# Side-chain replacements in a minibinder against a bacterial peroxiredoxin

The starting design was a 63-residue minibinder with three helices, set against a bacterial thioredoxin-dependent peroxiredoxin. All structures and binding outcomes described here were computed, and none was measured.

Target sequence: MSLEGKKAPDFTLEGSDGKKHSLKDYAGKTVVIYFYPRDNTPGCTKEACGFRDLHQDLMARGVVLLGVSKDSLASHDKFIKAFGLPFTLLSDPDAAMMTAYGAFGEKVQYGKTTMGTIRSTVVVGPDGTVVKHWSKVAKAEAHPAQVAEFLAKQG

Starting binder sequence: SMERRRDRRELIRVAEAIREEGRRKGETREDLRMKMYDVAPDLAPALTPGEQSRIVEDVLKEY

Folding the sequences together gives this model.
């Protein structure tokens, strides 16, 4: 289900920067929030590194970038150090934020229904409205460029 | 536990299915690794990341 055009769900989570983060902290800014299954796995690493490589351009546009997974802050710290990630990762151990954003739920994989993280991304505008929602990202490596392209078009 | 044993069997079965599909499609070992690691936490939540990795890499040895 797409969140586009809707008010972004609220959240309050602990971040890798040692601070708590809530949606209201980003009022007045465009925020890219991407949801990924697990730290230090090949697909998630490629996605994070792609966003790392774009981060200077995002900051130049005044865009905030956040990554979200169920992993602990300790896991996030290792992931950040291993790959030089310059942006904040949030820890959602109960999947409450991910569920509210449609990033956690039933998945059908190889004939099996499981519950898990659905790789996805939202762009939240300055007024708190979701302006873009990739509700299911198929190609983790190519996705950061997709986001950059969308943001460039927003002007 | 029974959950851990079930999760192990399911991850092995799916990883082997991914491997056989890869043989048919001519996929690289790295393509398969990405697919297997992507599904492992969903299929085998009762296993630690290390246990999941061991299974994935054991199945990949036959590729």
């Amino acid at each position: 289900m797409s969140l586009e055009g809707k008010k972004a769900p609220d959240f309050t989570l602990e971040g890798s920067d040692g601070k708590k983060h809530s949606l209201k902290d980003y009022a007045g800014k465009t925020v890219v929030i991407y949801f990924y299954p697990r730290d230090n796995t090949p697909g998630c690493t490629k996605e994070a590194c792609g966003f790392r490589d774009l981060h200077q351009d995002l900051m130049a546009r005044g865009v905030v970038l956040l990554g979200v997974s169920k992993d602990s802050l300790a896991s996030h710290d290792k992931f950040i150090k291993a790959f030089g990630l310059p942006f904040t990762l949030l820890s959602d151990p109960d999947a409450a934020m991910m569920t509210a954003y449609g990033a956690f739920g039933e998945k059908v994989q190889y004939g099996k229904t499981t519950m898990g993280t659905i790789r996805s991304t939202v762009v939240v505008g300055p007024d708190g409205t979701v302006v873009k929602h990739w509700s299911k990202v198929a190609k983790a490596e190519a996705h950061p460029a997709q986001v950059a392209e969308f943001l460039a078009k927003q002007g | 536990s029974m959950e851990r044993r079930r999760d192990r069997r399911e991850l092995i079965r799916v990883a082997e299915a991914i491997r056989e599909e890869g043989r048919r499609k001519g996929e690289t070992r790295e393509d398969l690794r990405m697919k297997m690691y992507d599904v492992a936490p969903d299929l085998a939540p009762a296993l630690t990341p290390g246990e999941q990795s061991r299974i994935v890499e054991d199945v990949l040895k036959e590729y």

Helix 2 supplied most of the interface. Its M34, Y37 and P41 lay against target K46, P42 and R38, respectively, while V39 met target Q109 and Y110, and L43 met target K112. Binder D38 formed a salt bridge with target R119, and binder D42 formed another with target K107 while also touching T114.

From helix 1, V14 and I18 rested on target Y110, and E10 paired with target K112. From helix 3, Q52 made a hydrogen bond to target R38. Replacements always refer to binder positions, and the starting design served as the first running best.

## P49L

What P49L did to predicted binding was leave it about as it was. The proline in helix 3 had only grazed target R38, whereas the longer leucine lay against it. Elsewhere, binder E10 stopped packing against target K112, which may have offset the gain. The replacement was not kept.

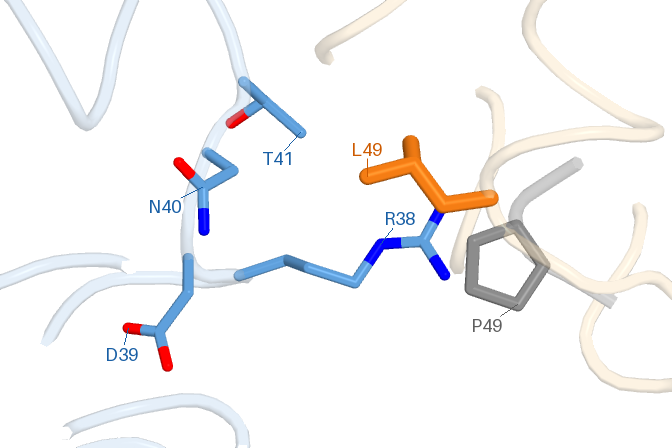
P49L beside target R38, D39, N40 and T41, with the old side chain in gray, the new one in orange and target residues in blue. Here and below, any dashes link polar atoms that lie close in one sampled model; the text follows the consensus of the predictions, so the two can differ.

## D31E and D58S

The binder was modified through D31E and D58S together, and its predicted affinity held steady. Neither position 31 in helix 2 nor position 58 in helix 3 kept a consistent contact with the target, before or after. The starting design remained the running best.

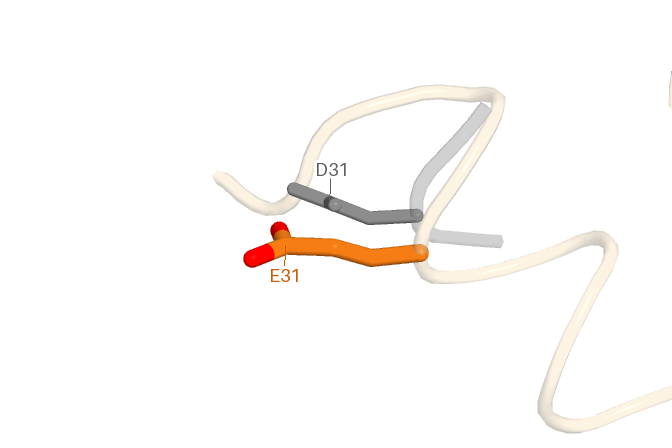
D31E, with no target residue near enough to be drawn.

## D38F

Given D38F, the binder was predicted to bind far worse. The aspartate in helix 2 had paired with target R119, and the mutant could not be placed on the target with confidence. Phenylalanine removes the negative charge and adds a bulky ring, either of which could be costly beside the arginine. D38 was retained.

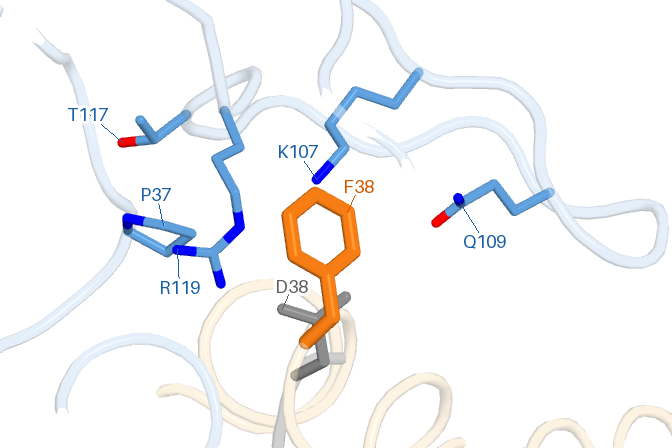
D38F with target P37, K107, Q109, T117 and R119.

## Q52K

Our model estimated that Q52K diminished binding. The glutamine in helix 3 had hydrogen-bonded to target R38, and no reliable bound arrangement emerged with lysine. A charged lysine side chain cannot accept a hydrogen bond and would tend to repel arginine, which plausibly explains the loss. Q52 stayed.

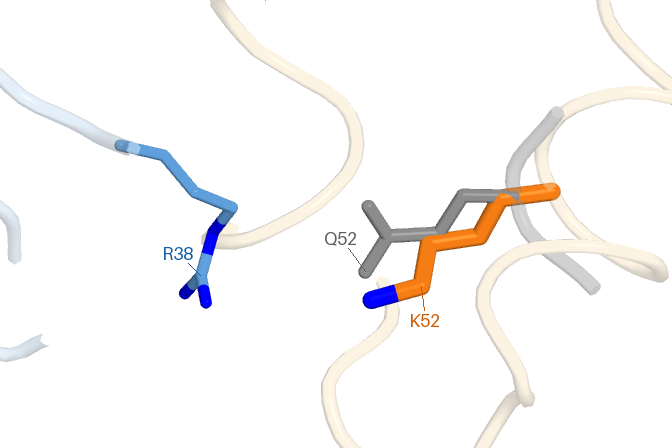
Q52K next to target R38.

## L43Q

The predicted effect of L43Q was to leave binding much the same. Leucine in helix 2 had rested against target K112, while glutamine instead made a hydrogen bond to target Q109. Trading a nonpolar contact for a polar one on these strands appeared roughly even, and the mutant was set aside.

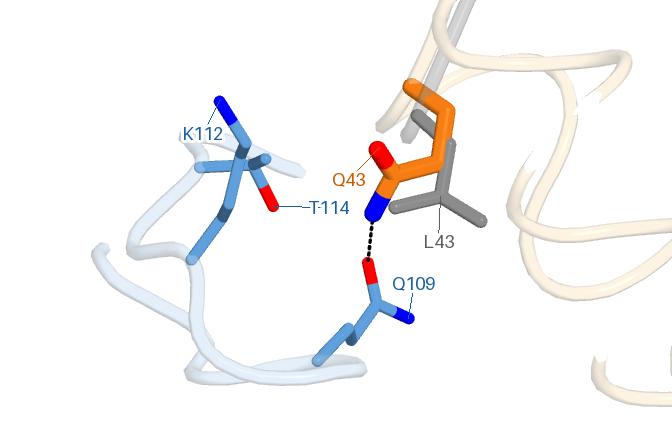
L43Q with target Q109, K112 and T114.

## P41A

With P41A in helix 2, modelled affinity stayed level. Alanine touched target R38 as proline had. Binder R13 gained a hydrogen bond to the backbone of target Y110, and binder M34 reached target P42, but these additions brought no evident benefit. The running best was unchanged.

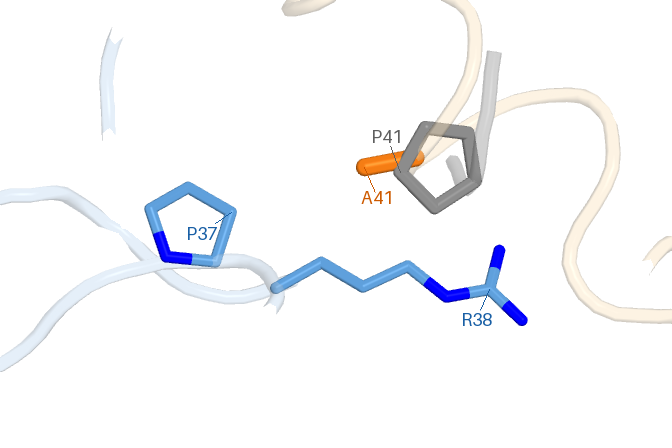
P41A beside target P37 and R38.

## R4K

A binder carrying R4K was expected to bind no differently. This helix 1 position had no stable contact with the target as either arginine or lysine, and the replacement preserved its positive charge. It was not carried forward.

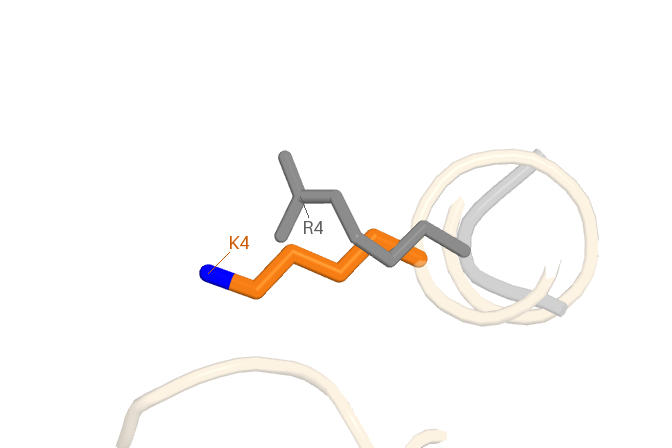
R4K, with no target residue within drawing distance.

## D42T

The calculations indicated that D42T reduced binding. Aspartate in helix 2 had lain against target K107 and T114 and formed a salt bridge with the lysine. The mutant's placement was uncertain, so its contacts could not be read, but neutral threonine cannot supply that charge pair. D42 was kept.

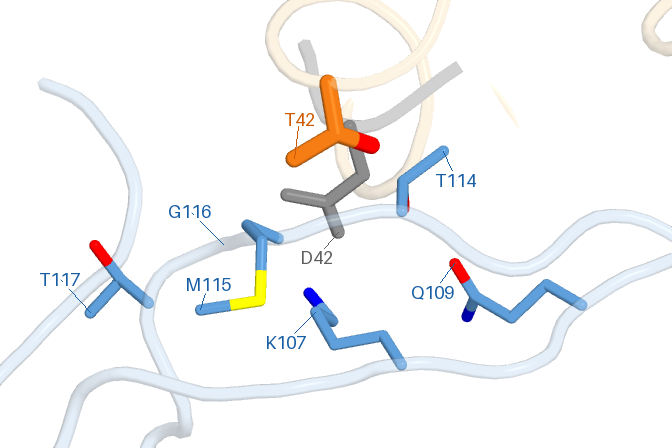
D42T near target K107, Q109 and T114 through T117.

## D42Q

What D42Q did to predicted binding was weaken it. As with threonine, no dependable complex was obtained. A short polar side chain and a longer one had now both fallen short, suggesting that the negative charge facing target K107 mattered more than polarity alone. Aspartate again stayed.

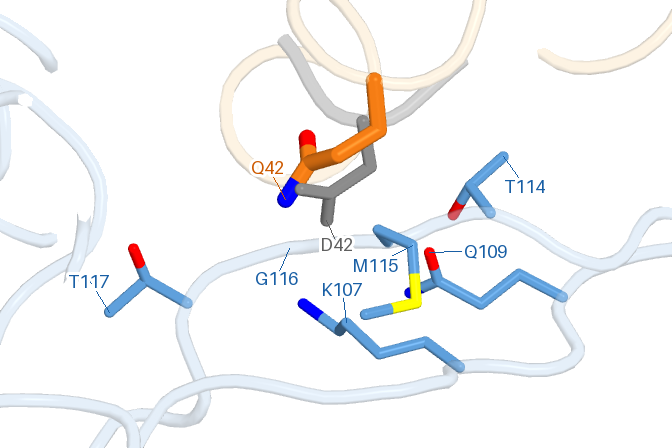
D42Q near target K107, Q109 and T114 through T117.

## P41W

When the binder was modified through P41W, its computed affinity held steady. Tryptophan kept the contact with target R38. Binder R13 hydrogen-bonded to the backbone of target Y110, binder A17 met the same tyrosine, and binder M34 reached target P42, while binder E10 lost its packing against target K112.

Position 41 thus tolerated both a small and a very large side chain without profiting from either. The starting design remained the running best.

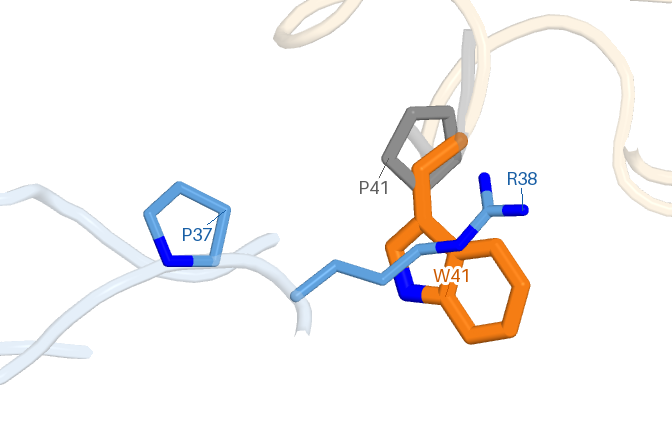
P41W beside target P37 and R38.

## L43I and P49L

Given L43I and P49L together, the binder was predicted to bind better. Isoleucine preserved the helix 2 contact with target K112, and leucine in helix 3 settled against target R38, which proline had scarcely reached. Binder E10 again lost its packing against target K112.

P49L alone had been neutral, so the gain seemed to require L43I, either by itself or in combination. Branching nearer the backbone may fit the lysine's aliphatic stem better, although the contacts did not show why. This double mutant became the running best.

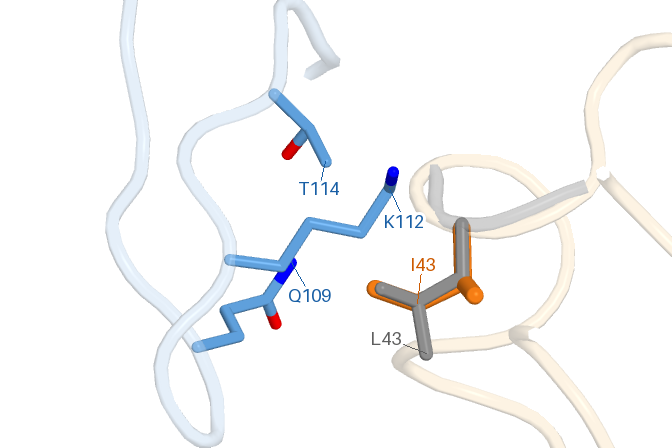
L43I with target Q109, K112 and T114.

## V39Q and L49D

Our model estimated that V39Q with L49D diminished binding. Glutamine in helix 2 touched target Q109 as valine had, and aspartate exchanged leucine's packing on target R38 for a salt bridge. Binder E10, E21 and M34 gained contacts with target K112, Y110 and G43, respectively.

Binder D42, however, lost its packing against target K107 and T114, along with a hydrogen bond it made to target Q109 in the running best. Disturbing this sensitive residue may have outweighed the new salt bridge, though the loss could not be assigned to either replacement. Neither was kept.

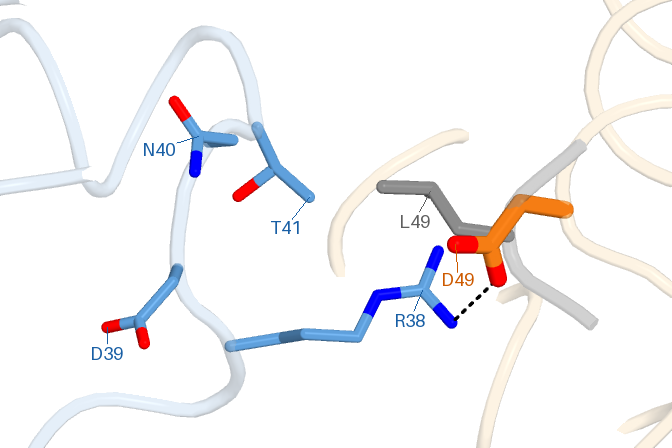
L49D beside target R38, D39, N40 and T41.

## Y37I

The effect of Y37I was to weaken predicted binding. In the running best, this helix 2 tyrosine covered target T41 and P42, where a loop enters a helix. The mutant gave no trustworthy binding geometry. Aromatic rings often stack well on proline, and the smaller isoleucine probably could not replace that flat surface. Y37 was retained.

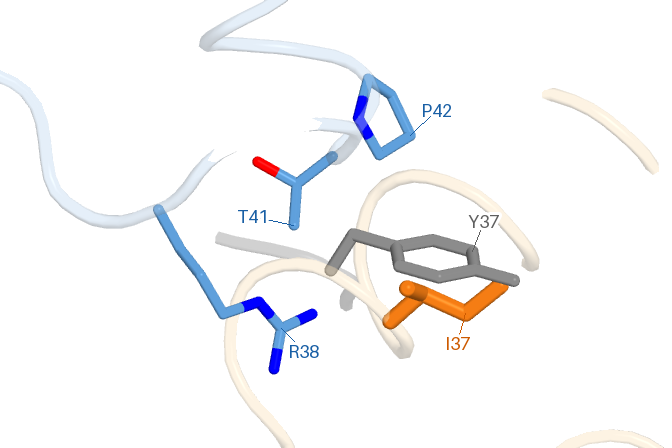
Y37I with target R38, T41 and P42.

## E10D and L49F

With E10D and L49F introduced together, modelled affinity was about the same. In helix 1, glutamate had only brushed target K112, whereas aspartate packed against it and formed a salt bridge. Phenylalanine kept leucine's contact with target R38 and extended to T41. The added contacts did not translate into an advantage, and the pair was not adopted.

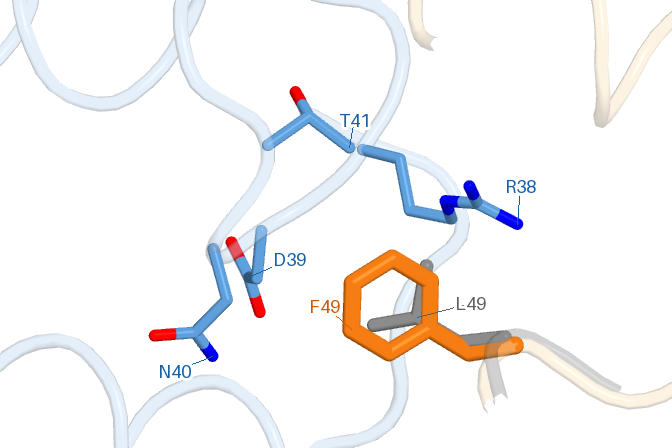
L49F beside target R38, D39, N40 and T41.

## R33I

Given R33I, the binder was expected to bind about as well as before. Both side chains lay against target P42 from helix 2, suggesting that this contact needed an aliphatic surface more than a charge. Binder E30 gained a salt bridge with target K46, without a clear overall benefit. R33 stayed.

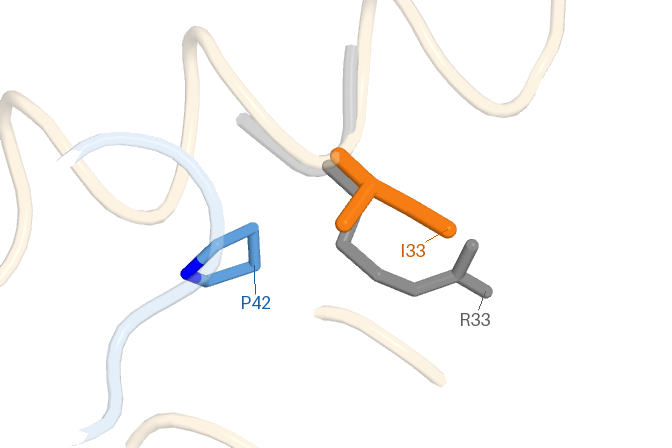
R33I next to target P42.

## M34I

Our model estimated that M34I greatly boosted binding. Methionine in helix 2 had touched only target K46, while isoleucine lay against P42, G43 and K46 of the target helix. Binder E30 also came to rest on target K46, although binder D42 lost its packing against target K107.

Glycine leaves the helix backbone exposed, and a compact, branched side chain may fill that shallow surface better than flexible methionine. M34I joined L43I and P49L in the running best.

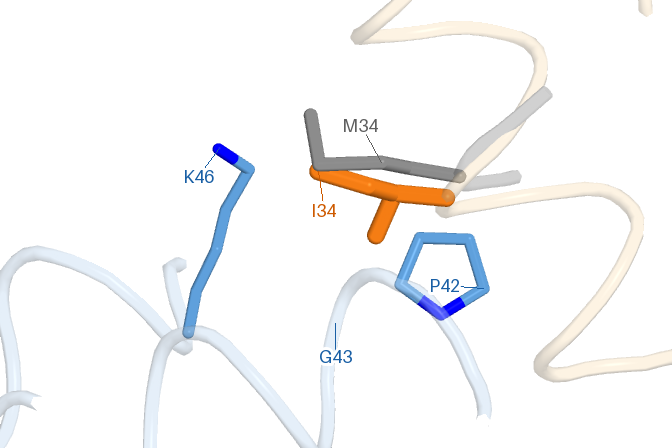
M34I with target P42, G43 and K46.

## E30H

What E30H did to computed binding was weaken it. Glutamate in helix 2 had lain against target K46; histidine instead hydrogen-bonded to target E141, and binder I34 lost its contact with K46. The new bond apparently did not repay the loss of packing and of a complementary charge beside the lysine. E30 was kept.

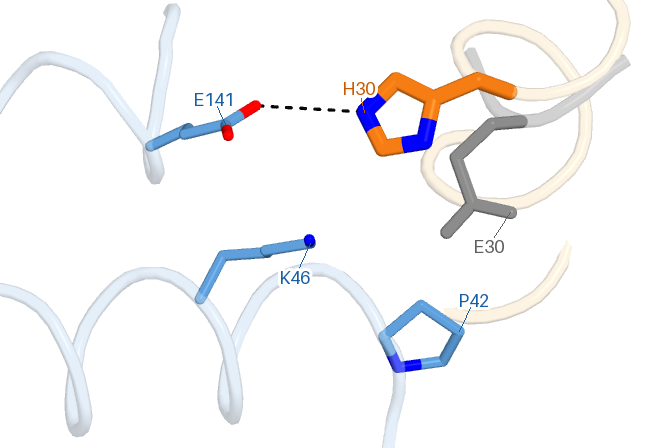
E30H with target P42, K46 and E141.

## P41V

The binder was modified through P41V, and its predicted affinity rose. Valine rested on target R38 as proline had, and the neighboring binder D42 regained its packing against target K107.

Alanine and tryptophan had been neutral here, so valine's intermediate size and branching may have mattered more than simply removing proline. Those mutants were made on the starting design, however, so the background could also have contributed. P41V was carried forward.

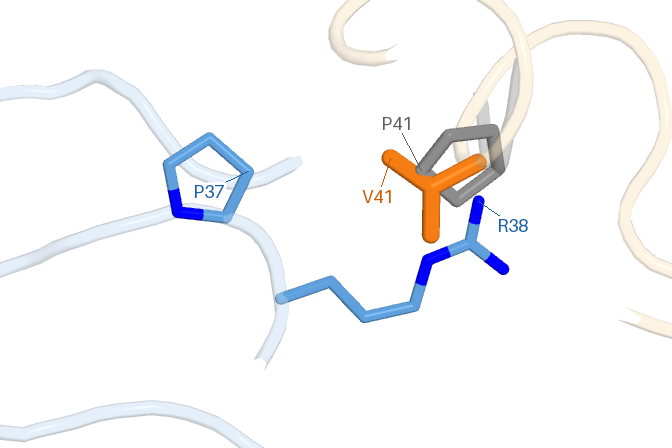
P41V beside target P37 and R38.

## The design with M34I, P41V, L43I and P49L

The best design overall carried these four replacements. It was predicted to bind far better than the starting design, and its interface was modelled with confidence.

Final binder sequence: SMERRRDRRELIRVAEAIREEGRRKGETREDLRIKMYDVAVDIAPALTLGEQSRIVEDVLKEY

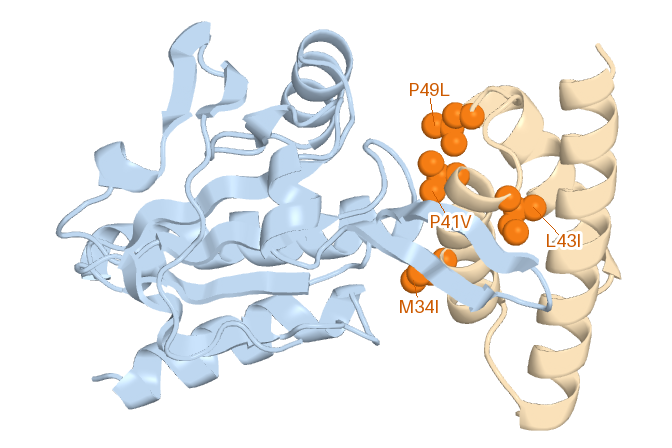
The final complex, with the target in pale blue, the binder in pale orange and side chains that differ from the start as orange spheres.

## What the predictions favored at this target

The predictions favored an interface carried by helix 2, with an aromatic ring at binder position 37 over target T41 and P42, and compact, branched hydrophobic residues around it. Isoleucine at 34, against target P42, G43 and K46, gave the largest gain. Valine at 41 suited target R38, and isoleucine at 43, against target K112, helped in the company of leucine at 49, which in the final complex touched target N40.

The target's basic residues were best met by acids or hydrogen-bond acceptors: binder D38 for target R119, D42 for K107, E30 for K46, and Q52 for R38. Binder V39 and D42 also engaged target Q109. Helix 1 surrounded target Y110 with nonpolar V14, A17 and I18 and hydrogen bonds from R13 and E21, although these positions were not varied.

The predictions disfavored removing the acids at binder positions 30, 38 and 42, putting lysine at 52, exchanging the ring at 37 for isoleucine, and combining V39Q with L49D. Replacements away from the interface made little difference, and extra contacts alone did not ensure a gain. The favored designs refined nonpolar fit while keeping the existing charge pairs.